# A nanobody against a GntR family regulator

The surface this nanobody covers has two parts: an N-terminal strand with its flanking loops, and a neighboring helix that presents both hydrophobic and polar side chains. It belongs to a GntR family transcriptional regulator from Actinomycetes.

Target sequence: MQIVVDHDATEPPYEQVRRQVAAQAADGTLGPGARIPTVRALADTLGLAVNTVAKAYRVLEAEGVVETLGRRGTFIRSRTLTPDASEAAGTAADAYVAQLRRLGLARSEAIRLIEDRWP

Starting nanobody: QVQLVESGGGLVQPGGSLRLSCAASGFSFLKSQMTWVRQAPGKGPEWIATIKTSGSATYDDSTKGRFTISRDNAKNTLYLQMTSLKPEDTALYYCAKFEGFVYNPTPELIAYRGPGTQVTVSS

Predicted structure:
């Protein structure tokens, strides 16, 4: 990911960040599932307040460009899936997780099983 | 008007050390992210290191541990301390800045640079 911020521009810094992340997601430079930097890491490098970058990330999440997965970080959402396909994939994943948890299997085993079975 | 003037280059033997300086004027050095880039004959420009306004730095993997970027905001001066120099480090070294701030910079985003200082590493 590459971001350029001009603090002297009339465009607000959070919009400069939002626009560039969205553009890179749309043109495929940032592929689906790509991890983007933490709010703090990006703010430090760009000379921005943490709240400014946080605002950009909140707008990107509201626009469906990114999603935050707790401690795992913030990721580019898949734009190649229709809303129906995205929901179907989520439902299948929930069922898989629920089944493995009923069997007493750990998260790491769930991941290993997917990797072993993926064609 | 942005002006960047490098100095400190020269001829050194392999394993030697040099300290490059870059005198900056015509902009707010204190509020600027600063970068060193090099270009060897017949090759494209290569990013070396970037130093943030905070003084923390990022480095290209090829020079990490051997090169140290630093800044003196009171003197408006950027430095590159080079150690364990190799023949592969032979290049024109120049300091540079972007129009603003850049995350994950590349040489193509440079807005201003100096004329450079030649570093030659040879037996």

All structures and binding effects here are computed, and only experiments could confirm them. Residues are numbered sequentially along each chain, not by an antibody scheme. Each step makes a substitution in the current lead, the best binder so far.

## CDR3 across strand and helix

Q: Binder Tyr103 forms a backbone hydrogen bond with target Ile3 and rests against Pro37, Leu42 and Thr45. What does p.Tyr103Trp do?

A: The variant is predicted to bind far worse, and no reliable pose emerges. The larger indole may not fit against the helix.

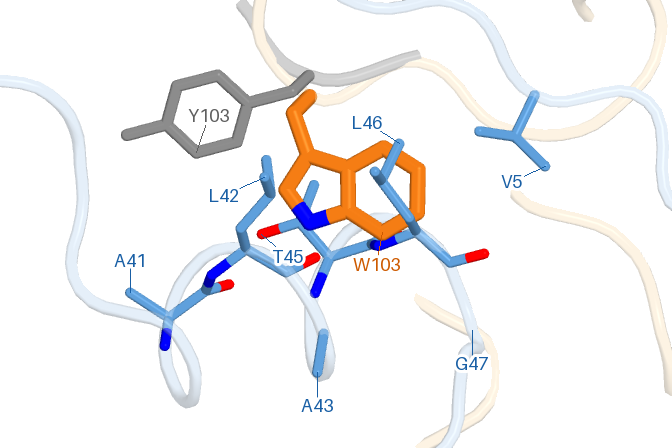
Binder p.Tyr103Trp is overlaid on the earlier pose near target Leu42, Thr45 and Leu46, with the old side chain gray, the new one orange and target residues blue. Here and below, any dashes link polar atoms that lie close in one sampled model; a bond that most other predictions lack is treated as absent in the text.

Q: Binder Phe101 pairs its backbone with target Val5 and lies against His7, Leu46 and Gly47. How does p.Phe101Tyr fare?

A: It ranks far lower and cannot be placed with confidence. The added hydroxyl may be costly to bury.

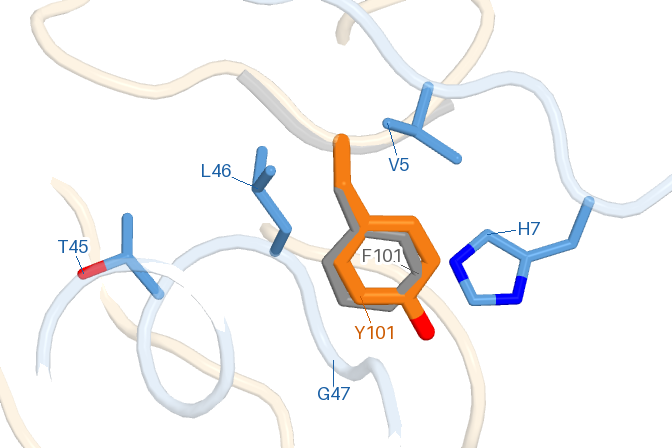
Binder p.Phe101Tyr is shown with target Val5, His7, Leu46 and Gly47.

## CDR2 and the helix surface

Q: Binder Thr53 has no steady contact with the target. What comes of p.Thr53Ile?

A: It is predicted to bind better and becomes the current lead. Ile53 also lacks a steady contact, but binder Tyr103 now reaches target Leu46, so the benefit may be indirect.

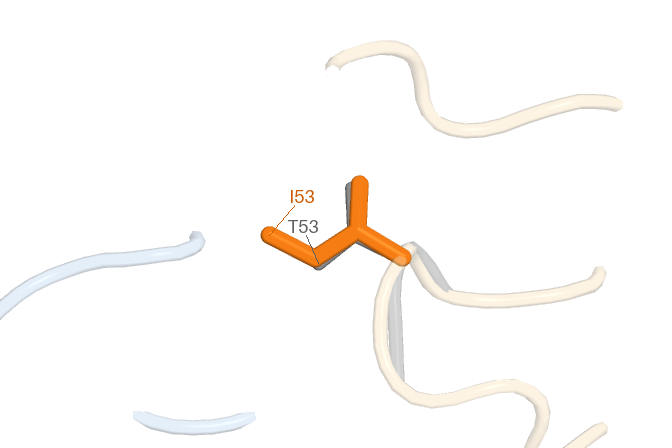
Binder p.Thr53Ile is shown with no target residue close enough to draw.

Q: Binder Ser54 grazes target Asp44. Where does p.Ser54Asn rank?

A: Far lower than the current lead. Asn54 grazes the same residue, so the contacts leave the drop unexplained.

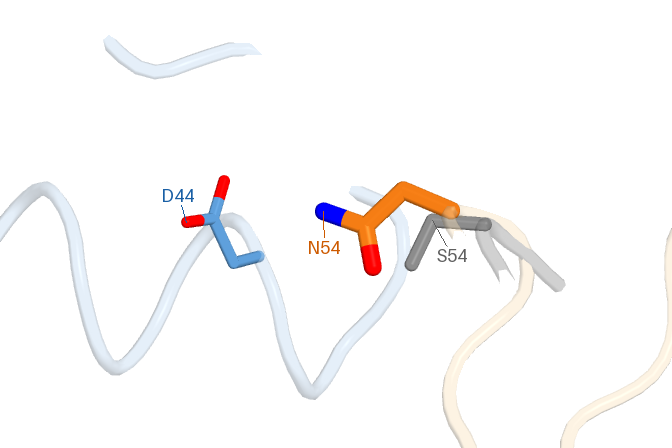
Binder p.Ser54Asn appears beside target Asp44.

Q: Binder Lys52 lies against target Asp44 and Thr45, forming a salt bridge with the aspartate. What follows from p.Lys52Tyr?

A: The predicted effect is strongly negative, with no dependable pose. A rigid aromatic ring may be too bulky for this polar patch.

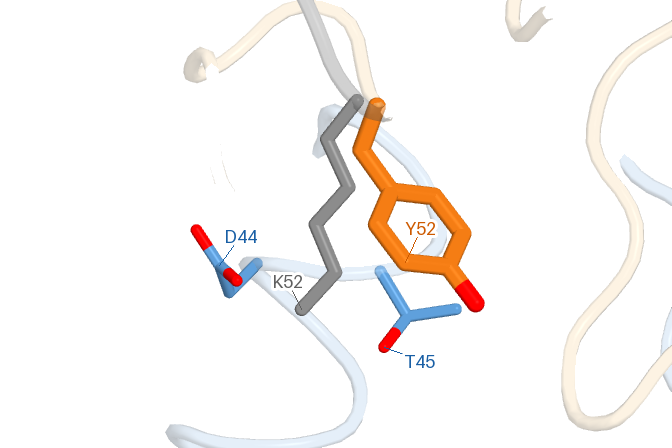
Binder p.Lys52Tyr is shown with target Asp44 and Thr45.

## Along the CDR3 backbone

Q: Binder Gly100 brushes target Val5 and Asp6. What happens with p.Gly100Val?

A: Predicted binding is much weaker, and the placement is uncertain. The loop may need glycine's small size or its backbone freedom.

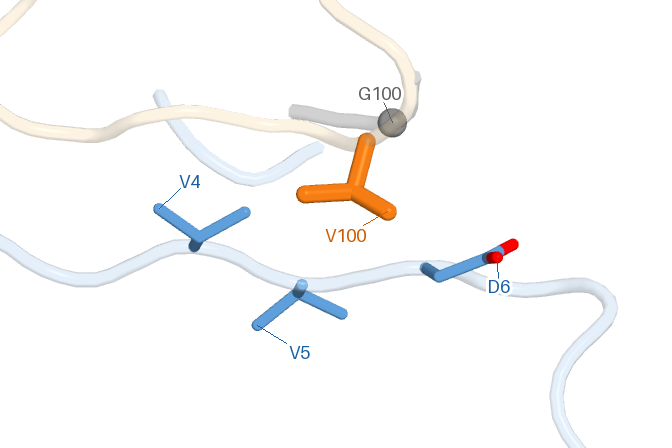
Binder p.Gly100Val is overlaid on the earlier pose near target Val4, Val5 and Asp6.

Q: Binder Asn104 hydrogen-bonds to the backbone of target Met1, while its own backbone bonds to Gln2. How does p.Asn104Ile compare?

A: It ranks far lower and yields no trustworthy complex. Isoleucine's side chain cannot form hydrogen bonds, which probably contributes.

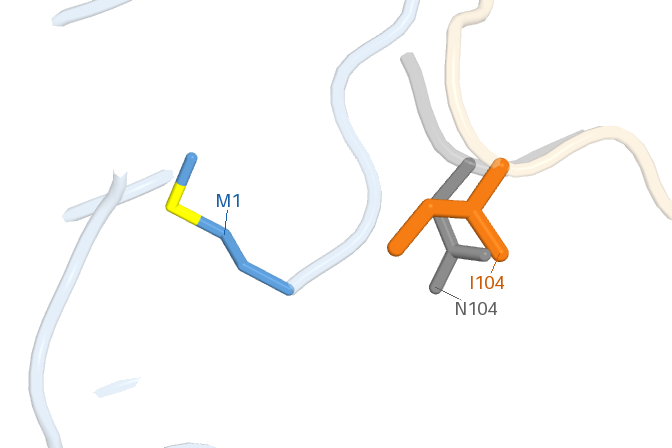
Binder p.Asn104Ile is overlaid on the earlier pose beside target Met1.

Q: Binder Tyr103, paired with target Ile3, now touches Pro37, Leu42, Thr45 and Leu46. What about p.Tyr103Val?

A: It is predicted to destabilize the complex greatly, leaving no clear pose. Valine is probably too short to cover the same patch.

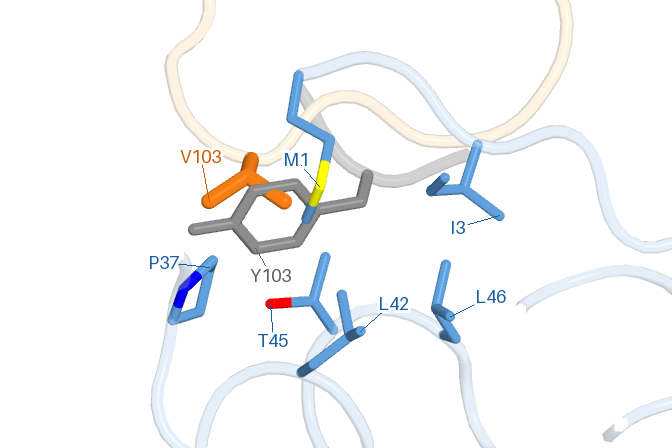
Binder p.Tyr103Val is shown with target Ile3, Pro37, Leu42, Thr45 and Leu46.

Q: Back at binder Gly100, in light contact with target Val5 and Asp6, what does p.Gly100Leu do?

A: It is predicted to bind far worse, with the pose unresolved. Leucine branches farther from the backbone than valine, so the trouble likely goes beyond one side-chain shape.

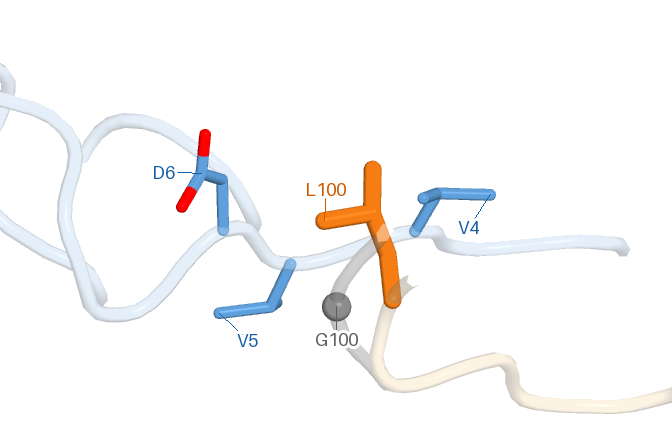
Binder p.Gly100Leu appears beside target Val4, Val5 and Asp6.

## Around target Asp44 and Thr45

Q: Binder Lys52 still touches target Thr45 and holds its salt bridge to Asp44. What is the effect of p.Lys52Asn?

A: The variant is predicted to bind far more tightly and becomes the current lead. Asn52 rests on target Thr45 without the salt bridge, and binder Tyr103 loses its contact with target Leu46. In exchange, binder Ser54 and Ser56 hydrogen-bond to target Asp44, and binder Gln33 in CDR1 bonds to the backbone of target Thr45. The shorter side chain may let its neighbors settle against the helix, which could outweigh an ion pair.

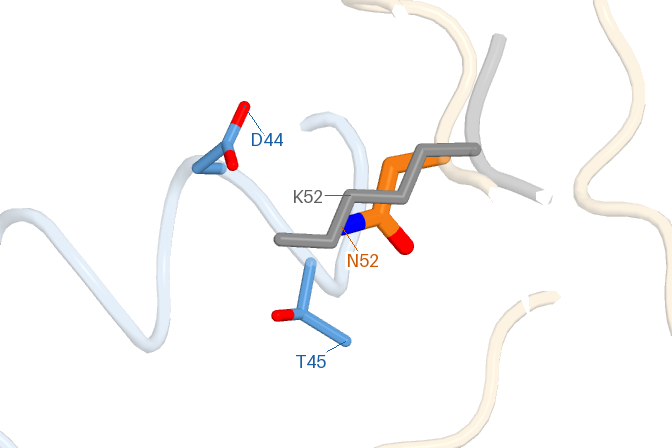
Binder p.Lys52Asn is shown with target Asp44 and Thr45.

## CDR3 and the target's N-terminal segment

Q: Binder Tyr103 now contacts target Met1, Pro37, Leu42 and Thr45 and keeps its backbone bond to Ile3. How does p.Tyr103Leu fare?

A: It ranks far lower, with no convincing placement. Hydrophobicity alone apparently does not replace tyrosine's flat ring.

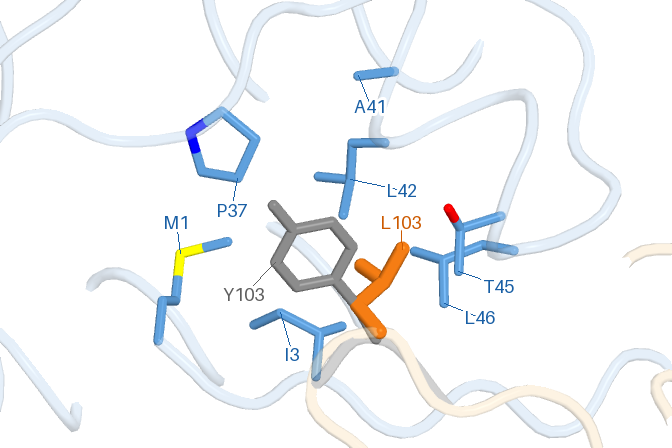
Binder p.Tyr103Leu is overlaid on the earlier pose near target Met1, Ile3, Pro37, Leu42 and Thr45.

Q: Binder Pro105 makes only glancing contact with target Gln2. What comes of p.Pro105Ala?

A: Predicted binding is about the same, and the current lead keeps proline. Ala105 has no steady target contact, suggesting that the proline ring adds little.

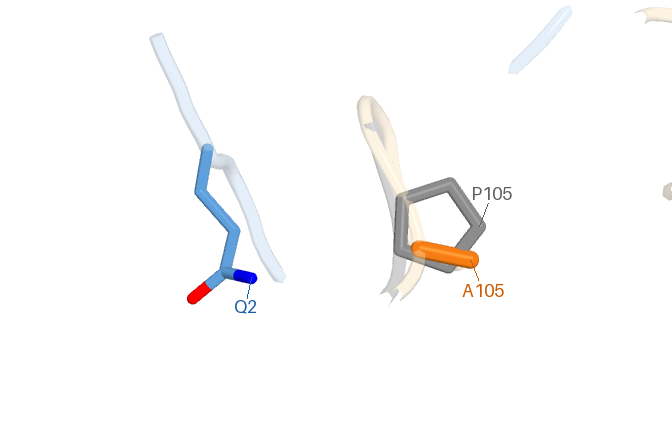
Binder p.Pro105Ala appears beside target Gln2.

Q: Binder Asn104 hydrogen-bonds with target Met1 and Gln2. Where does p.Asn104Arg rank?

A: Lower than the current lead. Arg104 keeps the backbone bond to Gln2 and leans on Met1, but no longer hydrogen-bonds to it. That packing seems an incomplete replacement.

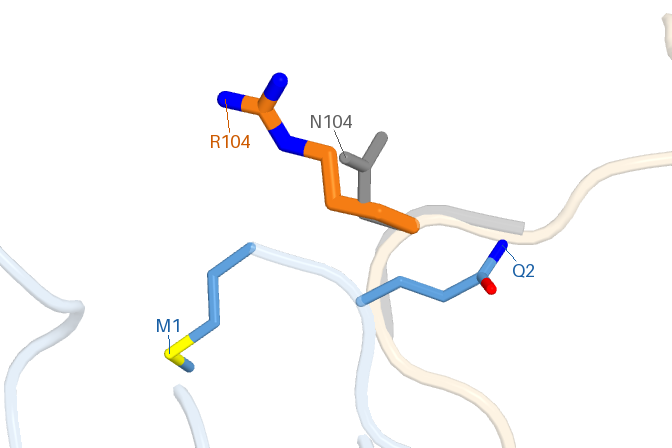
Binder p.Asn104Arg is shown with target Met1 and Gln2.

Q: Binder Glu99 makes no lasting contact with the target. What does p.Glu99Lys do?

A: It is predicted to stabilize the complex and is carried forward in the current lead. Lys99 only skims target Asp6, but exchanging a negative charge for a positive one near an aspartate plausibly helps even at a distance.

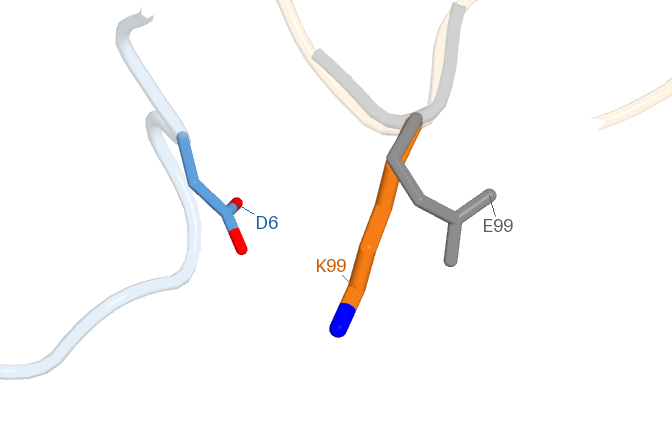
Binder p.Glu99Lys appears beside target Asp6.

Q: Binder Tyr103 still pairs with target Ile3 and touches Met1, Pro37, Leu42 and Thr45. How does p.Tyr103Val fare in this background?

A: It is predicted to bind far more weakly. Val103 keeps the backbone bond and contacts target Ile3, Leu42, Thr45 and Leu46, but misses Met1 and Pro37. Binder Asn104 gains packing against target Met1, while binder Gln33 loses its bond to target Thr45. A short side chain may both leave part of the patch bare and disturb nearby contacts.

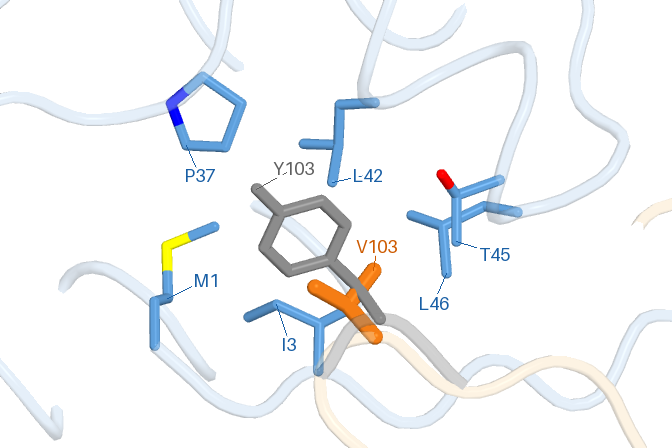
Binder p.Tyr103Val is shown with target Met1, Ile3, Pro37, Leu42, Thr45 and Leu46.

Q: Binder Asn104 retains its hydrogen bonds to target Met1 and Gln2. What follows from p.Asn104Trp?

A: The predicted effect is strongly negative, and no reliable pose is found. A large indole probably cannot reproduce the small amide's bonding geometry.

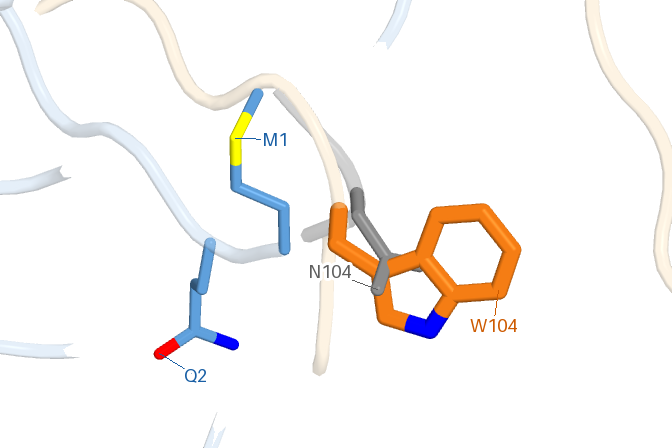
Binder p.Asn104Trp appears beside target Met1 and Gln2.

Q: With binder Tyr103 bonded to target Ile3 and lying against Met1, Pro37, Leu42 and Thr45, what does p.Tyr103Leu do to the current lead?

A: The variant is predicted to bind worse. Leu103 preserves the backbone bond and touches target Met1, Ile3, Leu42 and Thr45. Like valine it misses Pro37, which suggests that tyrosine's reach matters.

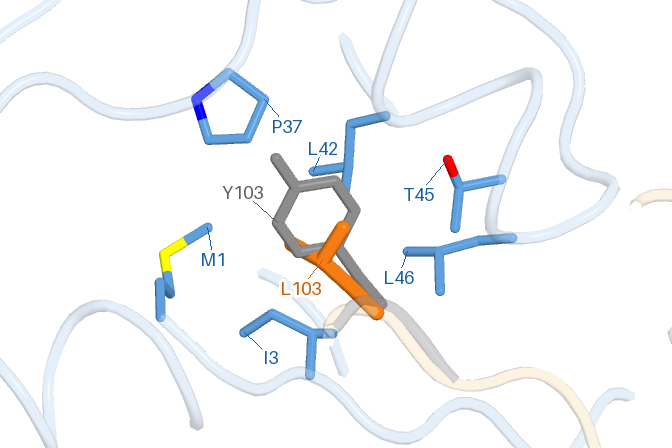
Binder p.Tyr103Leu is shown with target Met1, Ile3, Pro37, Leu42 and Thr45.

Q: Binder Thr106 hydrogen-bonds to target Gln2. How does p.Thr106Ser compare?

A: It ranks about level, so threonine stays. Ser106 makes the same bond, suggesting that threonine's methyl group is dispensable.

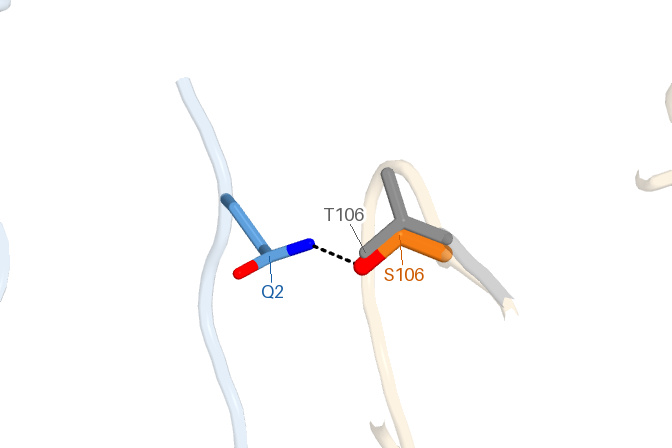
Binder p.Thr106Ser appears beside target Gln2.

## The interface as a whole

The best design carries p.Lys52Asn + p.Thr53Ile + p.Glu99Lys. It is predicted to bind far better than the starting nanobody, and its interface is modelled with confidence.

Final sequence: QVQLVESGGGLVQPGGSLRLSCAASGFSFLKSQMTWVRQAPGKGPEWIATINISGSATYDDSTKGRFTISRDNAKNTLYLQMTSLKPEDTALYYCAKFKGFVYNPTPELIAYRGPGTQVTVSS

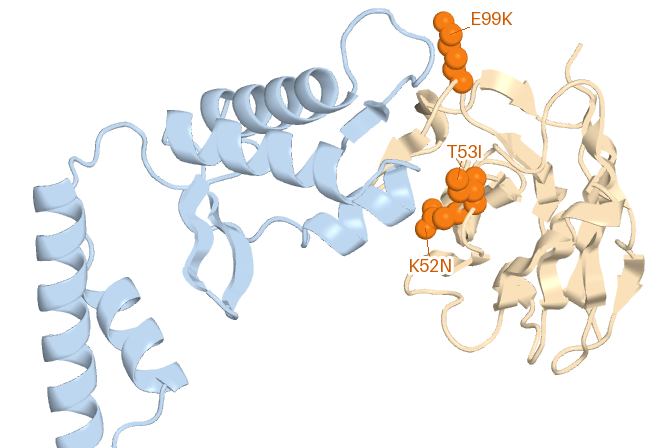
The whole final complex shows the target in pale blue and the binder in pale orange, with side chains that differ from the start as orange spheres.

The predictions favor a CDR3 that runs along the target's N-terminal strand, with the backbones of binder Phe101 and Tyr103 bonded to target Val5 and Ile3 and their rings against the helix. Position 101 prefers phenylalanine to tyrosine, and position 103 prefers tyrosine to tryptophan, leucine or valine. Binder Val102 and Leu109 cover target Val4, though neither is varied here. At the target's N-terminus, the models favor a small amide at binder position 104, and they accept either threonine or serine at 106 and either proline or alanine at 105.

Against the helix, the predictions favor a compact, polar asparagine at binder position 52, with binder Gln33, Ser54 and Ser56 supplying hydrogen bonds to target Thr45 and Asp44. They also prefer isoleucine to threonine at binder position 53, and lysine to glutamate at 99, near target Asp6. The binder changes they argue against are bulk in place of Gly100, tyrosine at 52, asparagine at 54, and large or hydrophobic side chains at 104.